Mutating a helical minibinder against proteasome subunit beta

The surface covered by the binder was an almost entirely helical patch of a cyanobacterial-group proteasome subunit beta, with aromatic, aliphatic and charged side chains exposed side by side. The binder was a 72-residue miniprotein of three helices. All the structures and binding effects described here were computed, and none was measured at the bench.

Target sequence: MTILVAVKKNGRIWMGADRITTFGSEYTTDLVNASKIIKLKHAYLATSGYTLLDNIIEHLYEHNHKMMESEFKNRAQVFQFFLEMFTEMKKTYTLVDTGKETYAGIYNVFLLVTPKSIYGVSNNLSVHEYDRYAAKGAGSDYSQGTLYALYDLIDDGHELARVALEAACHFSIYCKEPIDILEVKASDFGQREPGGYKSVGSNLSTIPSRTGMAKFSLVEKEKLKSKLQSAKDDSGSNGAKHTTKAKTSATKKSTKKPSGSSKKR

Starting binder: SMSMKELAPNAAAAAAAAFKSVNPSMSVDQLIQKFDDHIAKLKAENAKEPSEELKGAISFSELVKEKLKELR

The predicted pose of the binder on its target:
């Protein structure tokens, strides 16, 4: 129930996320510390899935777990960080599914961004480095499509990140403004700052609405709503978007792997 | 996640609206022209070194152009 993006353009890296939190069939954007972007000692981290992961990351950080010292210099260090977190989740929190697959996994996906590199981390802890951009979460296909079309046509990485996030918030019921965007700079790290969950505020730009989209987008939005309603009413294979949404839930009580699935929740 | 074919009309509409929003002083016809130029570059590149990625980019860019035409 989330959209996370990162964009590398002209040697600069931008990271952004929405602020929606879902509780079964309900949602809010008004939580204290609602930002999904967490500042670690040497990177920004965001996750989509169980919000309990935010508490776990904060706890590990506040108790000075050695993994929090990672400099994330390469893919192997990123993998080691998540392997240590996976180990803690398995041992301490019983949040790892080991019952059905050859390899254990977690529900959450992650975006980890340094001043040099964009890393995505999948449910099975596989780590990928992205050259240009990445999108993760329930709205990621909309953000990915927007970046796919516009990456070479827009020079400003902040604007690329903004429109990618706004696209997801426009078309996905699991994504909602306000959105947060920051530039990931080397000067953000290596200082005596209160790291972890609480320290992104000074670098964060919050965009509270979709008024940055052209006025014609309202017409497109209404046309799209009508098309989606017709597809639902027809109850045909055109409901694949609904079915995909219904496979996931954001709450523990709705499934063993709760995500934004509407039908199971 | 869903394939690009299943989400392409929605994503293309979002991309068209986004391109307009970043270029508020440009007419829709000017935006279409920028997409025509971009598609021409992609087609030339695909003709030299064909790839499924370039074919996908061309196809999606054509769809975004169609969504821009709807804003006229």
């Amino acid at each position: 129930m989330t959209i996370l993006v990162a964009v590398k353009k002209n040697g600069r890296i931008w990271m952004g996320a929405d602020r929606i939190t879902t509780f079964g069939s309900e949602y809010t954007t008004d939580l204290v510390n609602a930002s999904k972007i967490i500042k670690l000692k040497h990177a920004y981290l965001a996750t989509s899935g169980y919000t309990l992961l935010d508490n776990i990351i904060e706890h590990l950080y506040e108790h000075n777990h050695k993994m929090m010292e990672s400099e994330f210099k390469n893919r192997a260090q990123v993998f080691q960080f998540f392997l240590e977190m996976f180990t803690e989740m398995k041992k301490t929190y019983t949040l790892v599914d080991t019952g059905k697959e050859t390899y254990a996994g977690i529900y959450n996906v992650f975006l980890l961004v340094t001043p040099k590199s964009i890393y995505g981390v999948s449910n099975n802890l596989s780590v990928h480095e992205y050259d240009r951009y990445a999108a993760k979460g329930a709205g990621s296909d909309y953000s990915q499509g927007t970046l796919y079309a516009l990456y070479d046509l827009i020079d400003d990485g902040h604007e690329l990140a903004r429109v990618a996030l706004e696209a997801a918030c426009h078309f996905s019921i699991y994504c909602k403004e306000p959105i947060d965007i920051l530039e990931v700079k080397a000067s953000d790290f290596g200082q005596r700052e209160p790291g972890g969950y609480k320290s992104v505020g000074s670098n964060l730009s919050t965009i509270p609405s979709r008024t940055g989209m052209a006025k014609f987008s309202l017409v497109e939005k209404e046309k799209l709503k009508s098309k989606l309603q017709s597809a639902k009413d027809d109850s045909g294979s055109n409901g694949a978007k609904h079915t995909t949404k219904a496979k996931t839930s954001a709450t523990k009580k709705s499934t063993k792997k709760p995500s934004g699935s509407s039908k199971k929740r | 996640s869903m394939s690009m074919k299943e989400l392409a009309p929605n994503a293309a509409a979002a991309a068209a609206a986004a391109f307009k929003s970043v270029n508020p002083s440009m007419s829709v016809d000017q935006l279409i022209q920028k997409f025509d130029d971009h598609i021409a570059k992609l087609k030339a590149e695909n003709a030299k070194e064909p790839s499924e990625e370039l074919k996908g980019a061309i196809s999606f860019s054509e769809l975004v152009k169609e969504k821009l035409k709807e804003l006229r």

Each round mutated the best design so far, the baseline, and was judged against it. Mutations always refer to the binder.

Round 1 made N10P in helix 1. The starting design had no reliable placement on the target, so N10 had no assignable partners. Carrying N10P, the binder was probably no different in predicted strength, and the baseline stayed. The variant did not settle onto the target either.

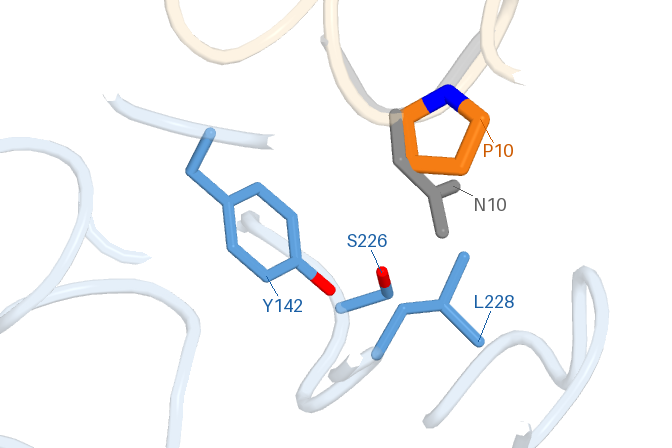
N10P near target Y142, S226 and L228, with the old binder laid onto the new pose, the old side chain gray, the new one orange and target residues blue. In every panel, a dashed line is a polar contact in that particular model; the discussion ignores those that don't recur across predictions.

Round 2 tried S21Q, further along helix 1, where the serine likewise had no defined contacts. The variant's affinity was estimated to be close to the baseline's, and it was not kept. A longer neutral side chain left the placement just as uncertain.

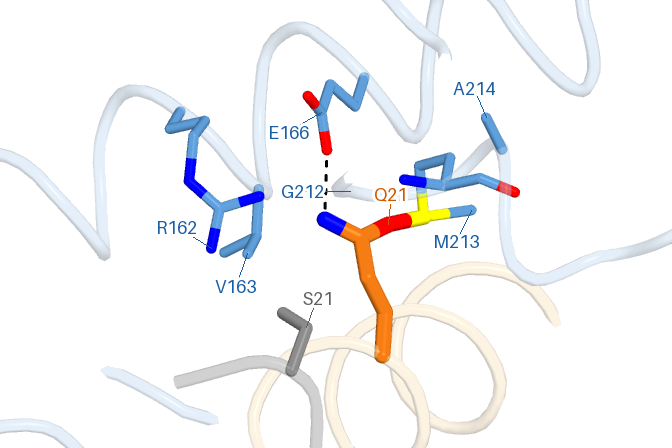
S21Q with target R162, V163, E166 and M213.

Round 3 made M2L in the N-terminal loop, again without known partners for the old residue. With leucine put in, predicted affinity held, and the baseline was retained. There was still no dependable interface to interpret.

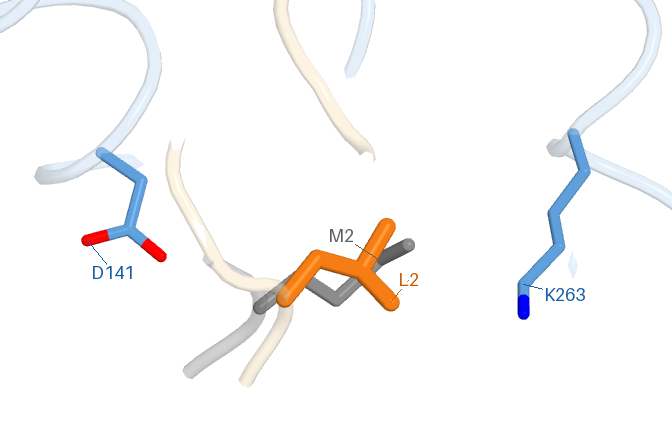
M2L with target D141 and K263, the old binder laid onto the new pose.

Round 4 combined A14G and A15V in helix 1 with L71F in helix 3, all positions without assigned contacts. Once these were in the sequence, affinity was expected to be lower, and they were dropped. No trustworthy pose was available to explain this, though glycine and valine both favor helices less than alanine and may have destabilized helix 1.

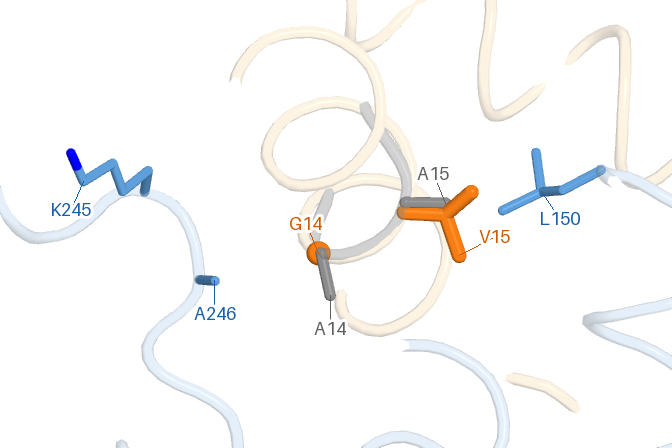
A14G and A15V with target L150, K245 and A246, the old binder laid onto the new pose.

Round 5 made A57L in helix 3, where the alanine had no identifiable partner. Carrying A57L, the design was predicted to be a stronger binder, and it became the baseline. It now had a defined pose, in which L57 lay against target Y148 and hydrogen-bonded to it through the backbone. Leucine probably offered the aromatic ring a hydrophobic surface that a methyl group could not, helping to fix the binder in place.

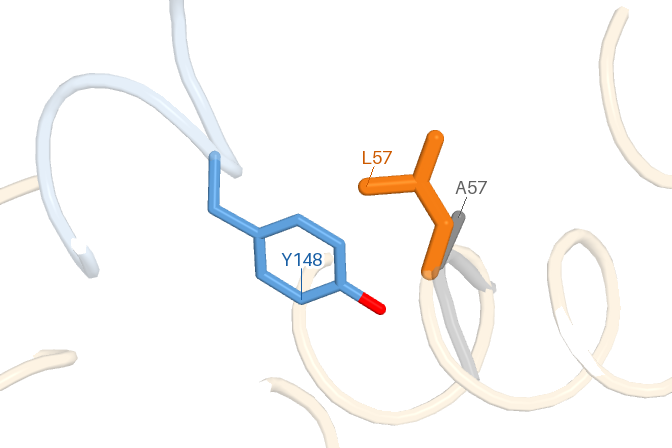
A57L with target Y148, the old binder laid onto the new pose.

Round 6 tried L57V, changing the residue that rested on target Y148. The variant's affinity was estimated to be lower than the baseline's, so leucine stayed. Valine kept both the packing and the backbone hydrogen bond, while the binder shifted and its A14 met target A167. The contacts alone did not explain the loss. Valine, like alanine, is shorter than leucine and may have covered the ring less well.

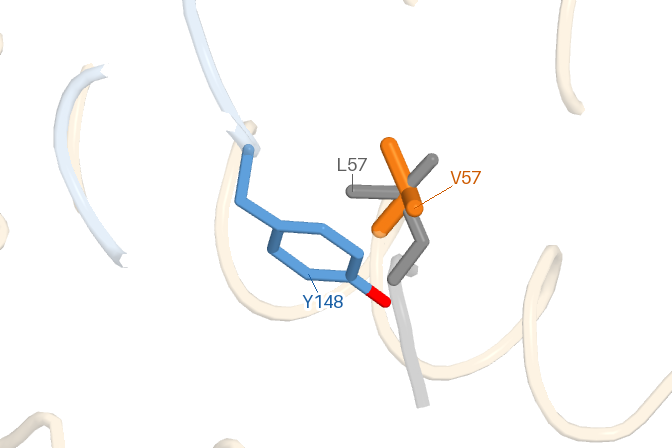
L57V with target Y148.

Round 7 brought together A16L in helix 1 and E70D and L71F in helix 3. None of the old residues touched the target consistently. With all three put in, predicted affinity rose sharply, and this became the baseline. L16 lay against target F216, D70 against K227 and F71 against L224. The pose also moved, so that binder M2 packed against target D141 and Y142 and made a backbone hydrogen bond to D141, while binder A14, F19 and V22 lost their respective contacts with target F171, L150 and I154. Larger hydrophobic side chains plausibly extended the interface along the target helix bearing F216 and L224, but no single mutation could be credited.

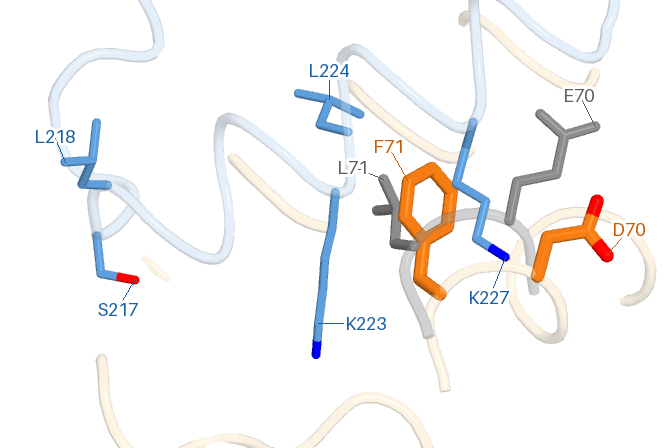
L71F and E70D with target K223, L224 and K227.

Round 8 made N10E, at an asparagine that now sat against target Y142 and F171. Once glutamate was in the sequence, affinity was expected to be lower, and the mutation was discarded. E10 still touched both rings and also reached target L228. The likely cost was partly burying a charge among aromatic and aliphatic groups with no salt bridge to compensate.

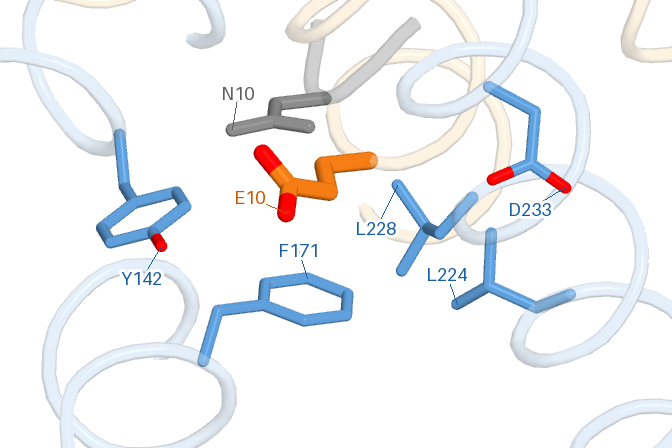
N10E with target Y142, F171, L224 and L228.

Round 9 paired N10P with S21R. N10 lay against target Y142 and F171, and S21 hydrogen-bonded to target R162. Carrying both, the binder was probably stronger according to the prediction, and it became the baseline. P10 kept the aromatic contacts. R21 packed against target E159 and R162 and formed salt bridges with E159 and E166, although this put its charge near that of R162. The glutamates presumably outweighed that repulsion, and proline's nonpolar ring may have suited the aromatics. N10P alone had been neutral in round 1, but in a binder with no settled pose, so the two contributions could not be separated.

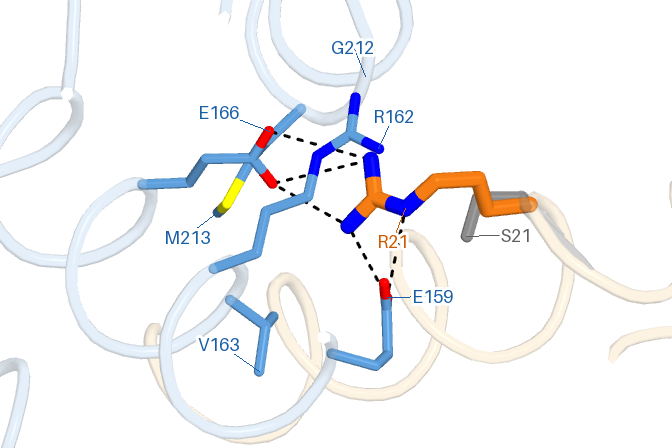
S21R with target E159, R162 and E166, the old binder laid onto the new pose.

Round 10 made P10M and R21K, replacing the proline on target Y142 and F171 and the arginine that bridged E159 and E166. The variant's affinity was estimated to be below the baseline's, and it was set aside. M10 kept the rings and added target G145, whereas K21 had no salt bridges and remained beside the like-charged R162. The pose shifted, parting binder A13 from target F171 and binder F71 from target E220. Lysine's compact amine may have been unable to span the glutamates as a guanidinium group could, though methionine may have shared the blame.

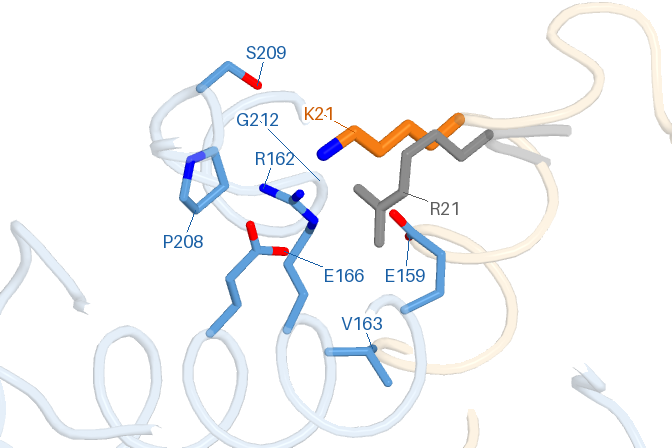
R21K with target E159, R162 and E166.

Round 11 tried L16I and D70E. In the baseline, L16 touched target F216 and E220, and D70 packed against target K227 in a salt bridge. With the pair put in, predicted affinity held roughly level, and the baseline stood. I16 had no persistent contact, and E70 touched K227 without the salt bridge, while a shift brought binder A18 against target E159. The contacts did not readily explain this tolerance. Either the lost interactions were worth little or the rearrangement offset them.

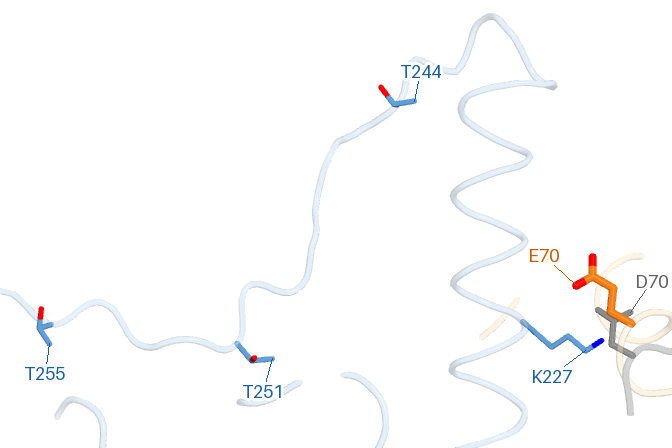
D70E with target K227, T244, T251 and T255.

Round 12 made L7R, early in helix 1, where leucine lay against target D141 and Y142. Once arginine was there, computed affinity was lower, and leucine was kept. In a shifted pose, R7 formed a salt bridge with D141 and touched target G145, but left Y142. An ion pair competing with water was apparently a poor exchange for hydrophobic packing against the tyrosine.

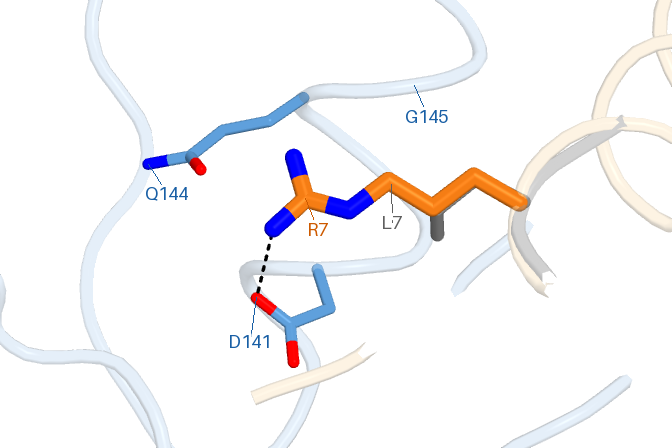
L7R with target D141, Q144 and G145, the old binder laid onto the new pose.

Round 13 combined A11L and L16N in helix 1 with G56A in helix 3. A11 only grazed target G145, T146 and A149, L16 rested on F216 and E220, and the G56 backbone hydrogen-bonded to Y148. Carrying these mutations, the binder was predicted to be far weaker, and they were rejected. It could no longer be placed reliably. Leucine may have been too bulky where position 11 faced the target helix, asparagine too polar for F216, or alanine crowded beside Y148, and the round could not distinguish among these.

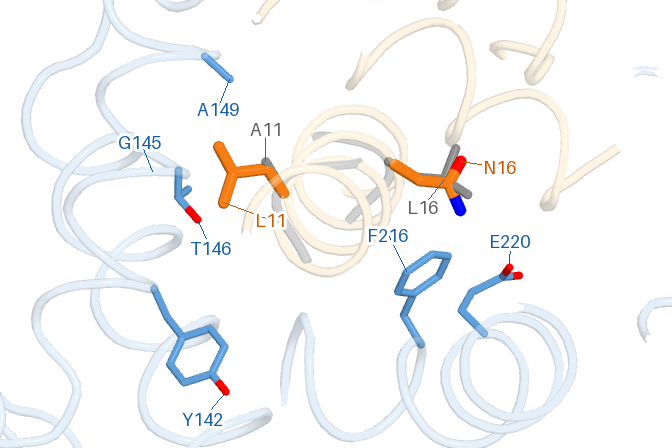
A11L and L16N with target G145, T146, A149, F216 and E220, the variant laid onto the earlier design's pose.

Round 14 made A13L in helix 1 with L57R and F71M in helix 3. The old residues touched target F171, Y148 and E220, respectively. The variant's affinity was estimated to be far below that of the baseline, which stayed in place. Again no dependable pose emerged. Given rounds 5 and 6, losing the leucine on Y148 was a reasonable suspect, but extra bulk against F171 or the missing ring at position 71 could also have contributed.

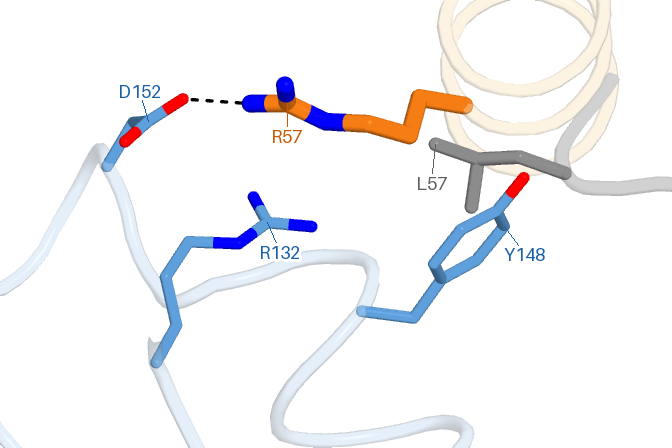
L57R with target R132, Y148 and D152.

Round 15 made F19Y in helix 1 and F35Y in helix 2. F19 packed against target L153 and I154, and F35 against L153. With the tyrosines put in, predicted affinity fell, and they were not kept. Y19 hydrogen-bonded to the backbone of target L153 and still touched I154, while Y35 hydrogen-bonded to the backbone of target A149 and still touched L153. The binder shifted, and its A13 lost target F171. The new bonds probably did not repay the cost of stripping water from the hydroxyls and making room for them.

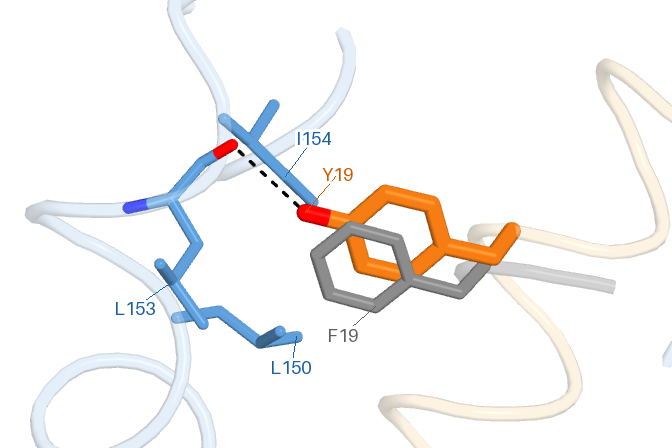
F19Y with target L150, L153 and I154.

The best design overall was the one from round 9, carrying N10P, A16L, S21R, A57L, E70D and L71F. It had a confidently modelled interface and was predicted to bind far better than the start.

Final binder: SMSMKELAPPAAAAALAAFKRVNPSMSVDQLIQKFDDHIAKLKAENAKEPSEELKGLISFSELVKEKLKDFR

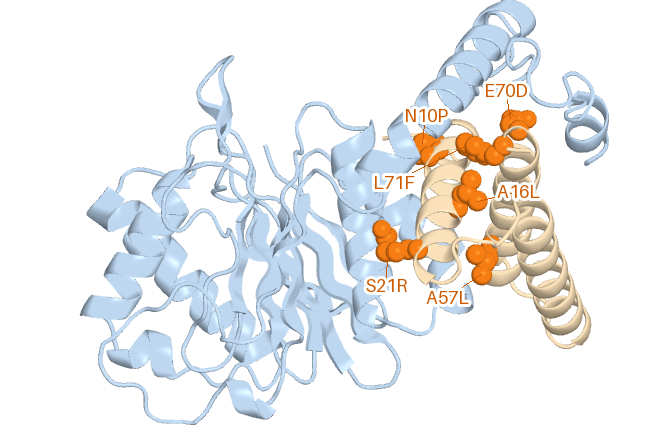
The whole final complex, with the target pale blue, the binder pale orange and side chains that differ from the start as orange spheres.

Taken together, the predictions favored a largely nonpolar binder face. The clearest preference was for leucine at position 57 against target Y148, over alanine or valine. Leucine at 7 suited target Y142, and phenylalanines at 19 and 35 suited the patch around target L153. On evidence from combined mutations, the predictions also favored proline at 10 against target Y142 and F171, arginine at 21 reaching E159 and E166, and the binder's L16, D70 and F71 along the target stretch from F216 to K227. Positions 16 and 70 tolerated a joint change to isoleucine and glutamate.

The predictions disfavored glutamate at 10, arginine at 7 and paired tyrosines at 19 and 35, even though each gained an interaction. Less certainly, they argued against lysine at 21, a polar residue at 16, and enlarging the small residues at 11, 13 and 56, where the binder ran close to the target.